A tryptophan on a beta strand, with a histidine and several threonines nearby, is the landmark of this site on ribosomal-protein-alanine acetyltransferase from Lacticaseibacillus. The binder is a 63-residue minibinder made of two helices and a connecting loop. All the structures and effects below come from a structural model, so treat them as plausible predictions that nobody has checked by experiment.

Target sequence: MMFMLRKFRSWFERTTPDELQFKPRTINVRNKEYLLRRMTEADVDAALAIERRIYHDTPWDRYAFFSELRKVRHSLYLAVEDAGQMVALIGTWFTMNEAHVTNIAVDPAYQHMGLGRFLMQFMIGRAIDYGSQKITLEVRTNNEIAKRLYHSLGFQDGRIKKGYYVSNHDDALDMYRELP

Starting binder: MSEEKIKLLEKAVKAFERNAKEIIENYKTSPGIHKEIALRFAVRQLEEKLKKFIEAVKAILNS

Modelled complex:
Amino acid sequence: MMFMLRKFRSWFERTTPDELQFKPRTINVRNKEYLLRRMTEADVDAALAIERRIYHDTPWDRYAFFSELRKVRHSLYLAVEDAGQMVALIGTWFTMNEAHVTNIAVDPAYQHMGLGRFLMQFMIGRAIDYGSQKITLEVRTNNEIAKRLYHSLGFQDGRIKKGYYVSNHDDALDMYRELP
Amino acid sequence: MSEEKIKLLEKAVKAFERNAKEIIENYKTSPGIHKEIALRFAVRQLEEKLKKFIEAVKAILNS
Repeated sequence: MMFMLRKFRSWFERTTPDELQFKPRTINVRNKEYLLRRMTEADVDAALAIERRIYHDTPWDRYAFFSELRKVRHSLYLAVEDAGQMVALIGTWFTMNEAHVTNIAVDPAYQHMGLGRFLMQFMIGRAIDYGSQKITLEVRTNNEIAKRLYHSLGFQDGRIKKGYYVSNHDDALDMYRELP
Repeated sequence: MSEEKIKLLEKAVKAFERNAKEIIENYKTSPGIHKEIALRFAVRQLEEKLKKFIEAVKAILNS
């Protein structure tokens, strides 16, 4: 291969970017250990159960989870385990312009224990490593706890999308943080 | 044009085709709640792949 073509080799070979590869690891959040690992199709029923406990329905269905878990070259979906039980998840899409947190859910029994903050900080770091210029999300306008968390992480308010959540017509607030 | 350049151009075309098809499929399979954002992402990703494809073709032709 000619020297001048080396800079294109990675996109010819179509491999998962290093920034989106992930090996399981133990994390410590407020003096409690958890396993952080890639979410797999085996986790989908547990993820749906967590969403039902939070929302009393599931904004994401089984099809949505399965389709998202196949997007390995453009996304990272992680699960948090406590003693073999899935207790939280986060998913993020990546481009050079923008990383977008598509889903974050923490089991109610594990809320207010720092997991939401940890997962967001983790994905902010991965977006920076990926080279994204900003990180974005949507949040229900009436979710004051989540909005305070995101503001404390440097997110700013964007547009309000009226009636965004179809099941109950709740409005969404777009939030964003510019990255270095 | 040399046989090596032709093979490299064929690889570039196949790479672009695979990447573009994947981006379009990711859009089509996105959850309905995310369709607007998924479209924004698909457009940006296609733009990035098109730029890389054009750069690769120019580099091969000038080698």

That tryptophan is the target's Trp93, and the binder's second helix lies across it with His34, Ile37, Ala38 and Phe41. The binder's loop sits by the target's Trp60, while the far ends of both helices meet the target's Leu5, Phe8, Trp11 and Phe12. Every substitution is in the binder, and each mutant is built on and compared with the current lead, initially the starting design.

The first mutant changes lysine 11 to alanine and isoleucine 37 to arginine, and the predicted effect is neutral. The lysine only grazed the target. Arg37 still packs on the target's Trp93 and His100, adding salt bridges to Glu98, Glu138 and Asp174 and hydrogen bonds to His100 and Thr136. However, it lies near the target's positive Lys161, and the binder's Phe41 loses some packing, which may offset the gains.

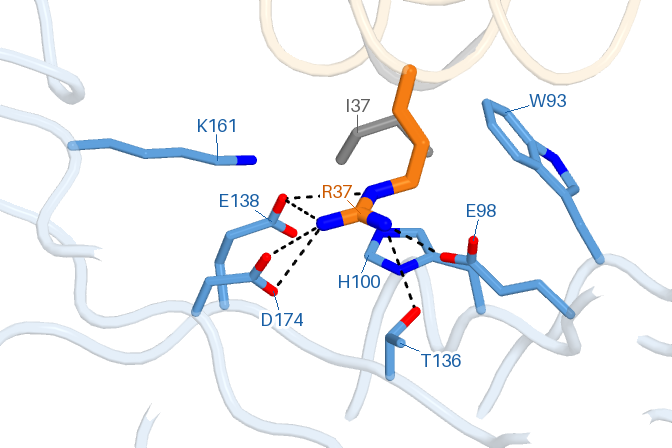
Isoleucine 37 to arginine near the target's Trp93, Glu98, His100 and Glu138, with the old side chain gray, the new one orange and target residues blue. Only one of the repeated predictions is pictured each time, with dashes for its possible hydrogen bonds; the discussion ignores those that don't recur across predictions.

Asparagine 26 to tyrosine, with isoleucine 60 to tyrosine, also has a neutral predicted effect. The binder shifts, with Tyr26 moving its backbone hydrogen bond from the target's Lys71 to Arg70, and Tyr60 resting on the target's Phe8 where isoleucine met Leu5. The bigger rings seem simply to trade one set of contacts for another.

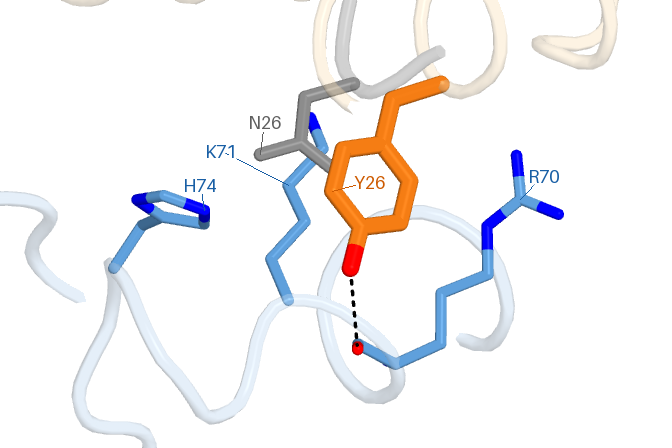
Asparagine 26 to tyrosine, with the target's Arg70, Lys71 and His74.

For histidine 34 to glutamine, the predicted effect is negative. The histidine packs among the target's Trp60, Trp93 and Thr102, hydrogen bonding to Trp60 and the Thr102 backbone. With a flexible amide replacing that ring, the model cannot place this mutant reliably, so the new contacts are unknown.

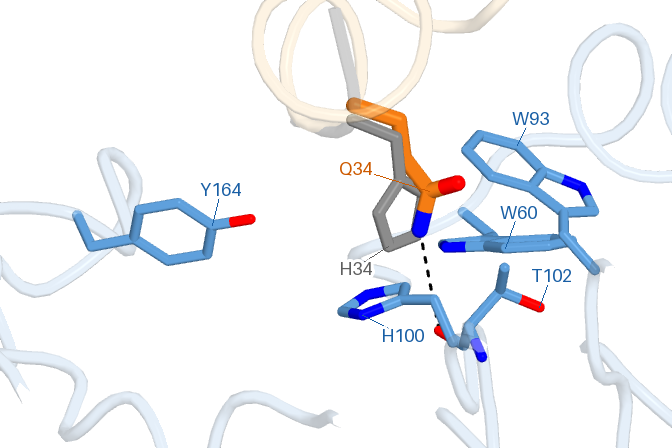
Histidine 34 to glutamine among the target's Trp60, Trp93, His100 and Thr102.

Next come isoleucine 33 to tyrosine and alanine 59 to asparagine, with a negative predicted effect. Ile33 lies against the target's Tyr164 and Tyr165, while Ala59 only brushes the target's Met4. Tyrosine may crowd those rings, and asparagine is a poorer helix former than alanine, but the complex is too uncertain to show either.

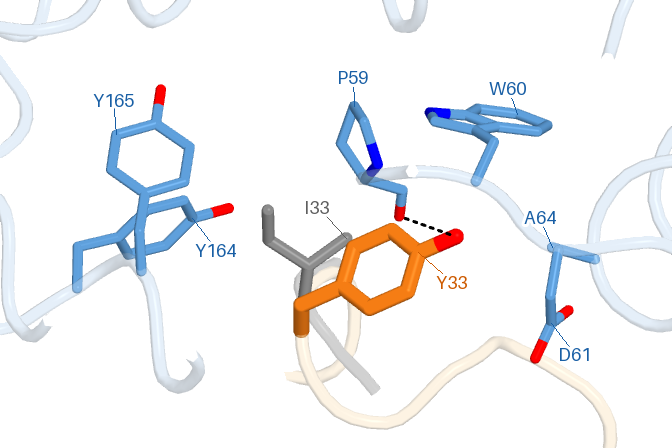
Isoleucine 33 to tyrosine near the target's Trp60, Tyr164 and Tyr165.

Changing glutamate 22 to threonine has a strongly negative predicted effect. The glutamate forms salt bridges with the target's Arg14 and Arg73 and a hydrogen bond with His74. Threonine is short and uncharged, so it probably leaves this basic patch without a partner, and no dependable binding arrangement emerges.

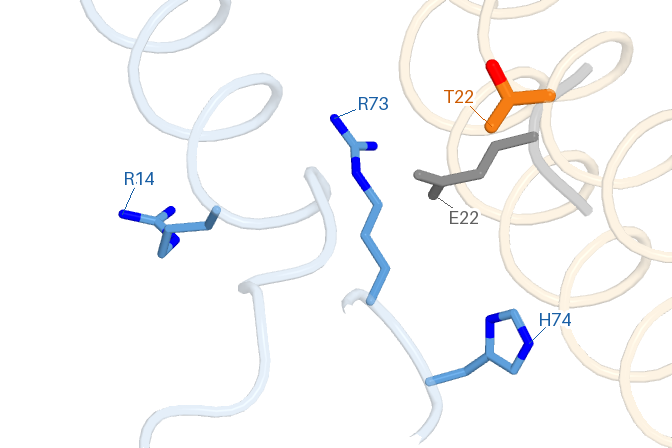
Glutamate 22 to threonine facing the target's Arg14, Arg73 and His74.

With glutamate 55 to glutamine, the predicted effect is negligible. Both side chains lie against the target's Phe8, which suggests that this contact depends on their similar shape and has little use for the charge.

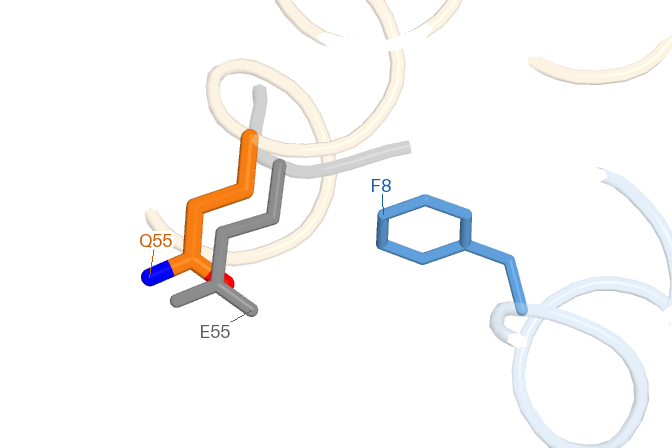
Glutamate 55 to glutamine beside the target's Phe8.

Proline 31 to glycine, together with glutamate 55 to arginine, gives a negative predicted effect. Pro31 fits against the target's Trp60, Ala64 and Glu68, and glycine would remove that packing while loosening the binder's loop. The charge reversal beside the target's Phe8 could also contribute, and the model is too unsure of the complex to tell.

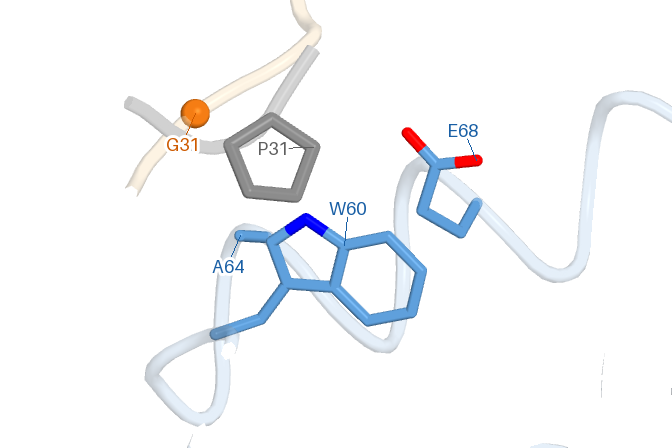
Proline 31 to glycine by the target's Trp60, Ala64 and Glu68.

When phenylalanine 16 to leucine is paired with glutamate 48 to proline, the predicted effect is strongly negative. Phe16 packs on the target's Trp11, and Glu48 hydrogen bonds to the backbone of the target's Met96. No reliable placement remains. A mid-helix proline is an obvious suspect because it breaks the helix's hydrogen bonding, though losing the aromatic ring may matter too.

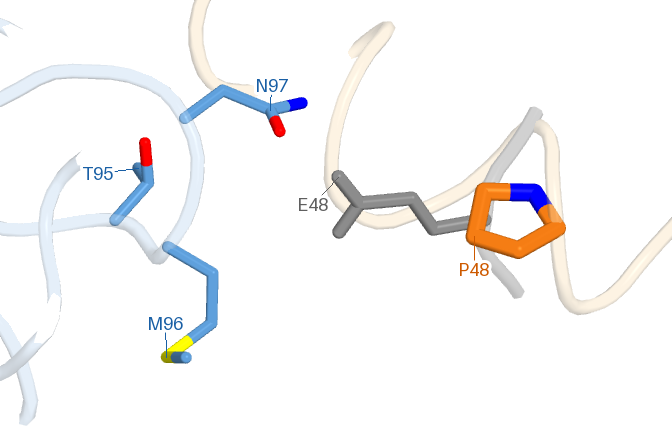
Glutamate 48 to proline next to the target's Thr95, Met96 and Asn97.

The predicted effect of arginine 18 to glutamine plus serine 30 to proline is neutral. Gln18 avoids the like-charge approach to the target's Arg14 but gives up a hydrogen bond to the Phe12 backbone. Pro30 loses serine's hydrogen bond to the target's Lys71, while the binder's Gly32 gains a backbone bond to the target's Trp60. These exchanges appear to cancel.

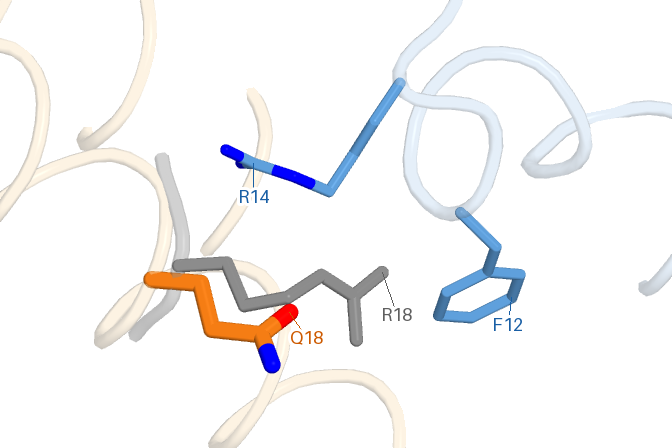
Arginine 18 to glutamine, with the target's Phe12 and Arg14.

Combining phenylalanine 16 to valine with threonine 29 to aspartate has a large negative predicted effect, and the binder's position becomes uncertain. Valine offers the target's Trp11 much less surface, while aspartate puts a charge where Thr29 made a backbone hydrogen bond to the target's Ser67. Both mutants that shrink Phe16 fare badly, which hints that the ring matters, but each carries a second substitution.

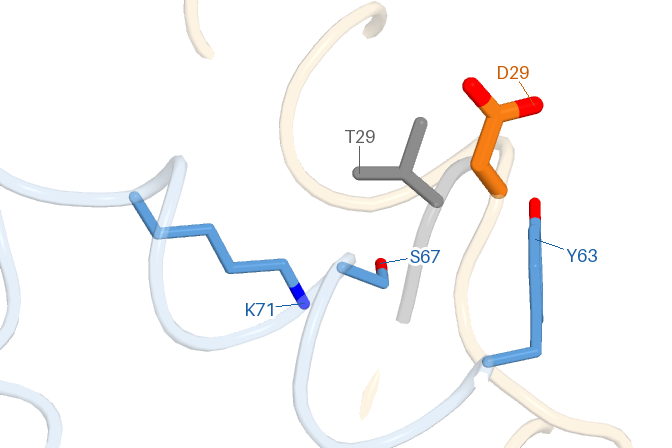
Threonine 29 to aspartate near the target's Tyr63, Ser67 and Lys71.

Swapping arginine 40 to lysine is neutral in its predicted effect. The salt bridge to the target's Glu98 survives, so either positive side chain seems to serve.

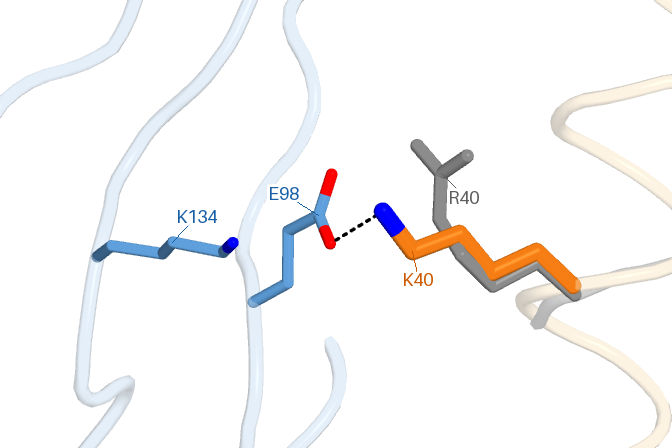
Arginine 40 to lysine, with the target's Glu98 and Lys134.

Glutamate 48 to lysine likewise produces no appreciable predicted effect. Lysine makes no lasting contact with the target, so the hydrogen bond and packing at the target's Met96 look dispensable here. The starting design remains the current lead.

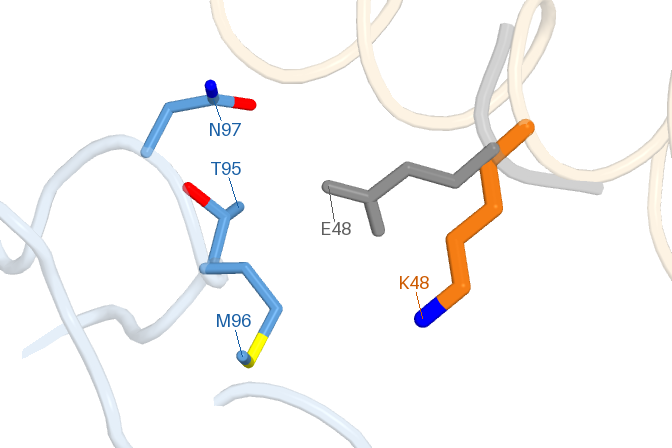
Glutamate 48 to lysine alongside the target's Thr95, Met96 and Asn97.

Histidine 34 to glutamine returns, now with glutamine 45 to leucine, and the predicted effect is positive. Gln34 packs on the target's Trp60 and Trp93 without histidine's hydrogen bonds. Leu45 meets the target's His74 and Thr95 just as glutamine did, but a nonpolar side chain probably costs less to bury there. Since Gln34 alone was unfavorable, the leucine makes the difference on that background, though it is never tried by itself. Both substitutions go into the current lead.

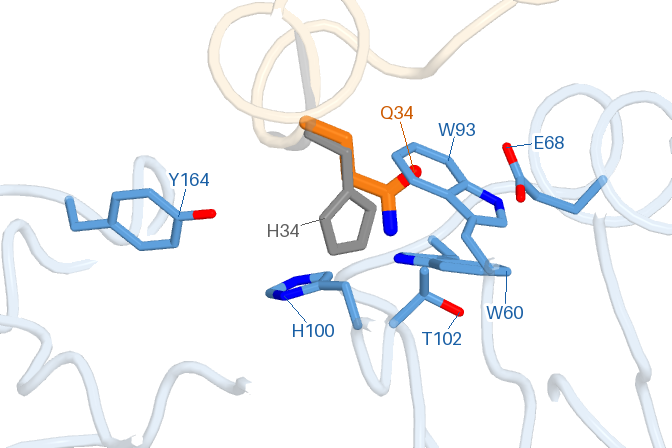
Histidine 34 to glutamine, with the target's Trp60, Trp93, His100 and Thr102.

For serine 30 to tyrosine with phenylalanine 53 to methionine, the predicted effect is negative. Tyr30 exchanges a hydrogen bond to the target's Lys71 for one to Glu68 and reaches Trp93, which the binder's Gln34 stops touching. Met53 still meets the target's Trp11, but without a ring. Either displacement of Gln34 or poorer packing on that tryptophan could be responsible.

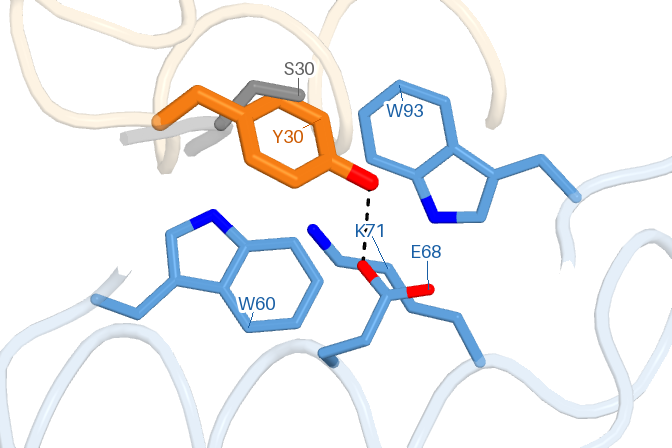
Serine 30 to tyrosine among the target's Trp60, Glu68, Lys71 and Trp93.

Isoleucine 37 to alanine and arginine 44 to glutamine together have a positive predicted effect. Ala37 lets go of the target's Trp93 but keeps His100, to which the binder's Gln34 now hydrogen bonds. In the current lead, Arg44 only packs on the target's Thr95 and Asn97, whereas Gln44 adds hydrogen bonds to Thr95 and Glu98. The smaller side chains may let the helix settle better, although their shares cannot be separated. Both are carried forward.

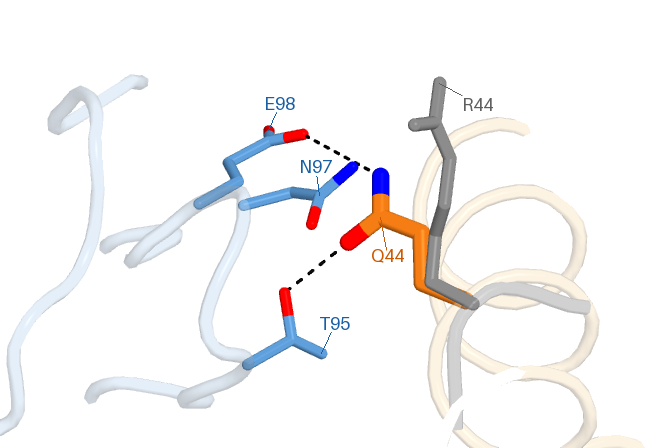
Arginine 44 to glutamine against the target's Thr95, Asn97 and Glu98.

A mutant carrying glutamate 22 to isoleucine and glutamate 48 to tyrosine shows a strongly negative predicted effect. Ile22 loses the salt bridges to the target's Arg14 and Arg73, and Tyr48 finds no stable partner in place of the target's Met96. Because threonine at 22 was very damaging alone and lysine at 48 was tolerated, the lost charge at 22 is the likelier cause.

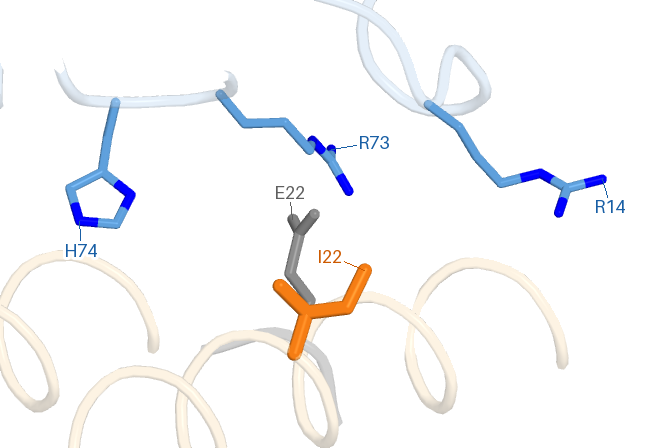
Glutamate 22 to isoleucine near the target's Arg14, Arg73 and His74.

With glutamate 36 to methionine and glutamate 48 to phenylalanine, the predicted effect is negative. Met36 gives up the salt bridge to the target's Lys161, and Phe48 makes no consistent target contact. The missing charge pair may be the cost, but a hydrophobic ring with nothing to pack on could also hurt.

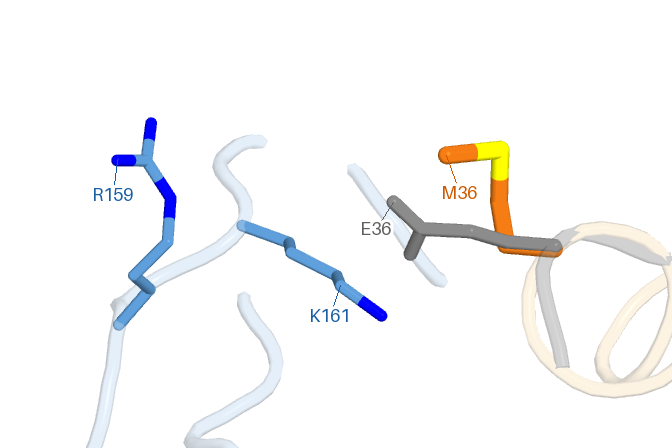
Glutamate 36 to methionine, with the target's Arg159 and Lys161.

Changing phenylalanine 41 to isoleucine has a positive predicted effect. Isoleucine keeps the packing on the target's Trp93, Thr95 and Glu98 and drops Phe94, Ala99 and His100. Meanwhile the binder's Gln34, Gln44 and Glu48 gain packing on the target's Trp60, Glu98 and Thr95, respectively. A more compact residue plausibly lets its neighbors sit closer, and this mutant becomes the current lead.

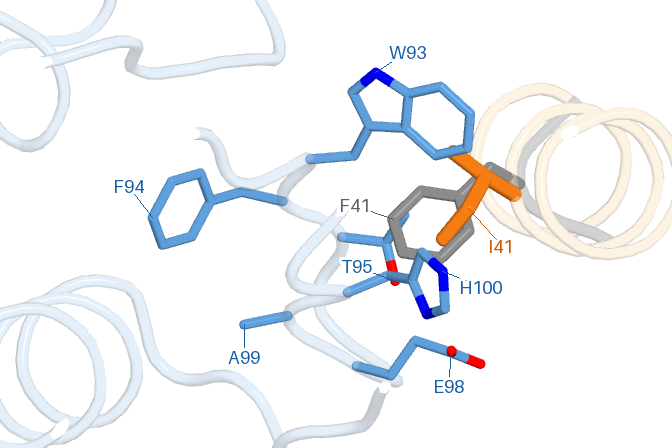
Phenylalanine 41 to isoleucine over the target's Trp93, Thr95, Glu98 and His100.

That makes it the best design overall, carrying Gln34, Ala37, Ile41, Gln44 and Leu45. Its modelled interface is confident, and the combined predicted effect relative to the start is strongly positive.

Final binder: MSEEKIKLLEKAVKAFERNAKEIIENYKTSPGIQKEAALRIAVQLLEEKLKKFIEAVKAILNS

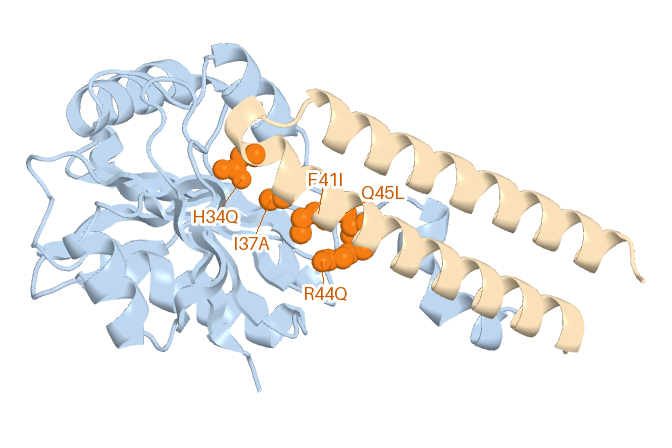
The whole final complex, with the target pale blue, the binder pale orange and side chains that differ from the start as orange spheres.

For this target, the predictions favor a helix with modestly sized side chains over its Trp93, Thr95 and His100. On the binder, that means isoleucine at 41 and leucine at 45, with alanine at 37 and glutamine at 44 supported as a pair. Glutamine at 34 is supported only alongside Leu45. Around this center, the predictions favor complementary charges, above all the binder's Glu22 against the target's Arg14 and Arg73. Less firmly, they favor an acid at binder position 36 for the target's Lys161, and either arginine or lysine at 40 for the target's Glu98.

The binder's Phe16 and Phe53 on the target's Trp11, Pro31 by its Trp60, and Ile33 on its Tyr164 and Tyr165 also look worth keeping, although that evidence comes from double mutants. Avoid uncharged residues at binder position 22 and proline within the second helix, and be wary of aromatics at 48. Extra bulk or extra salt bridges need not raise predicted affinity here, where fit appears to count for more than the number of contacts.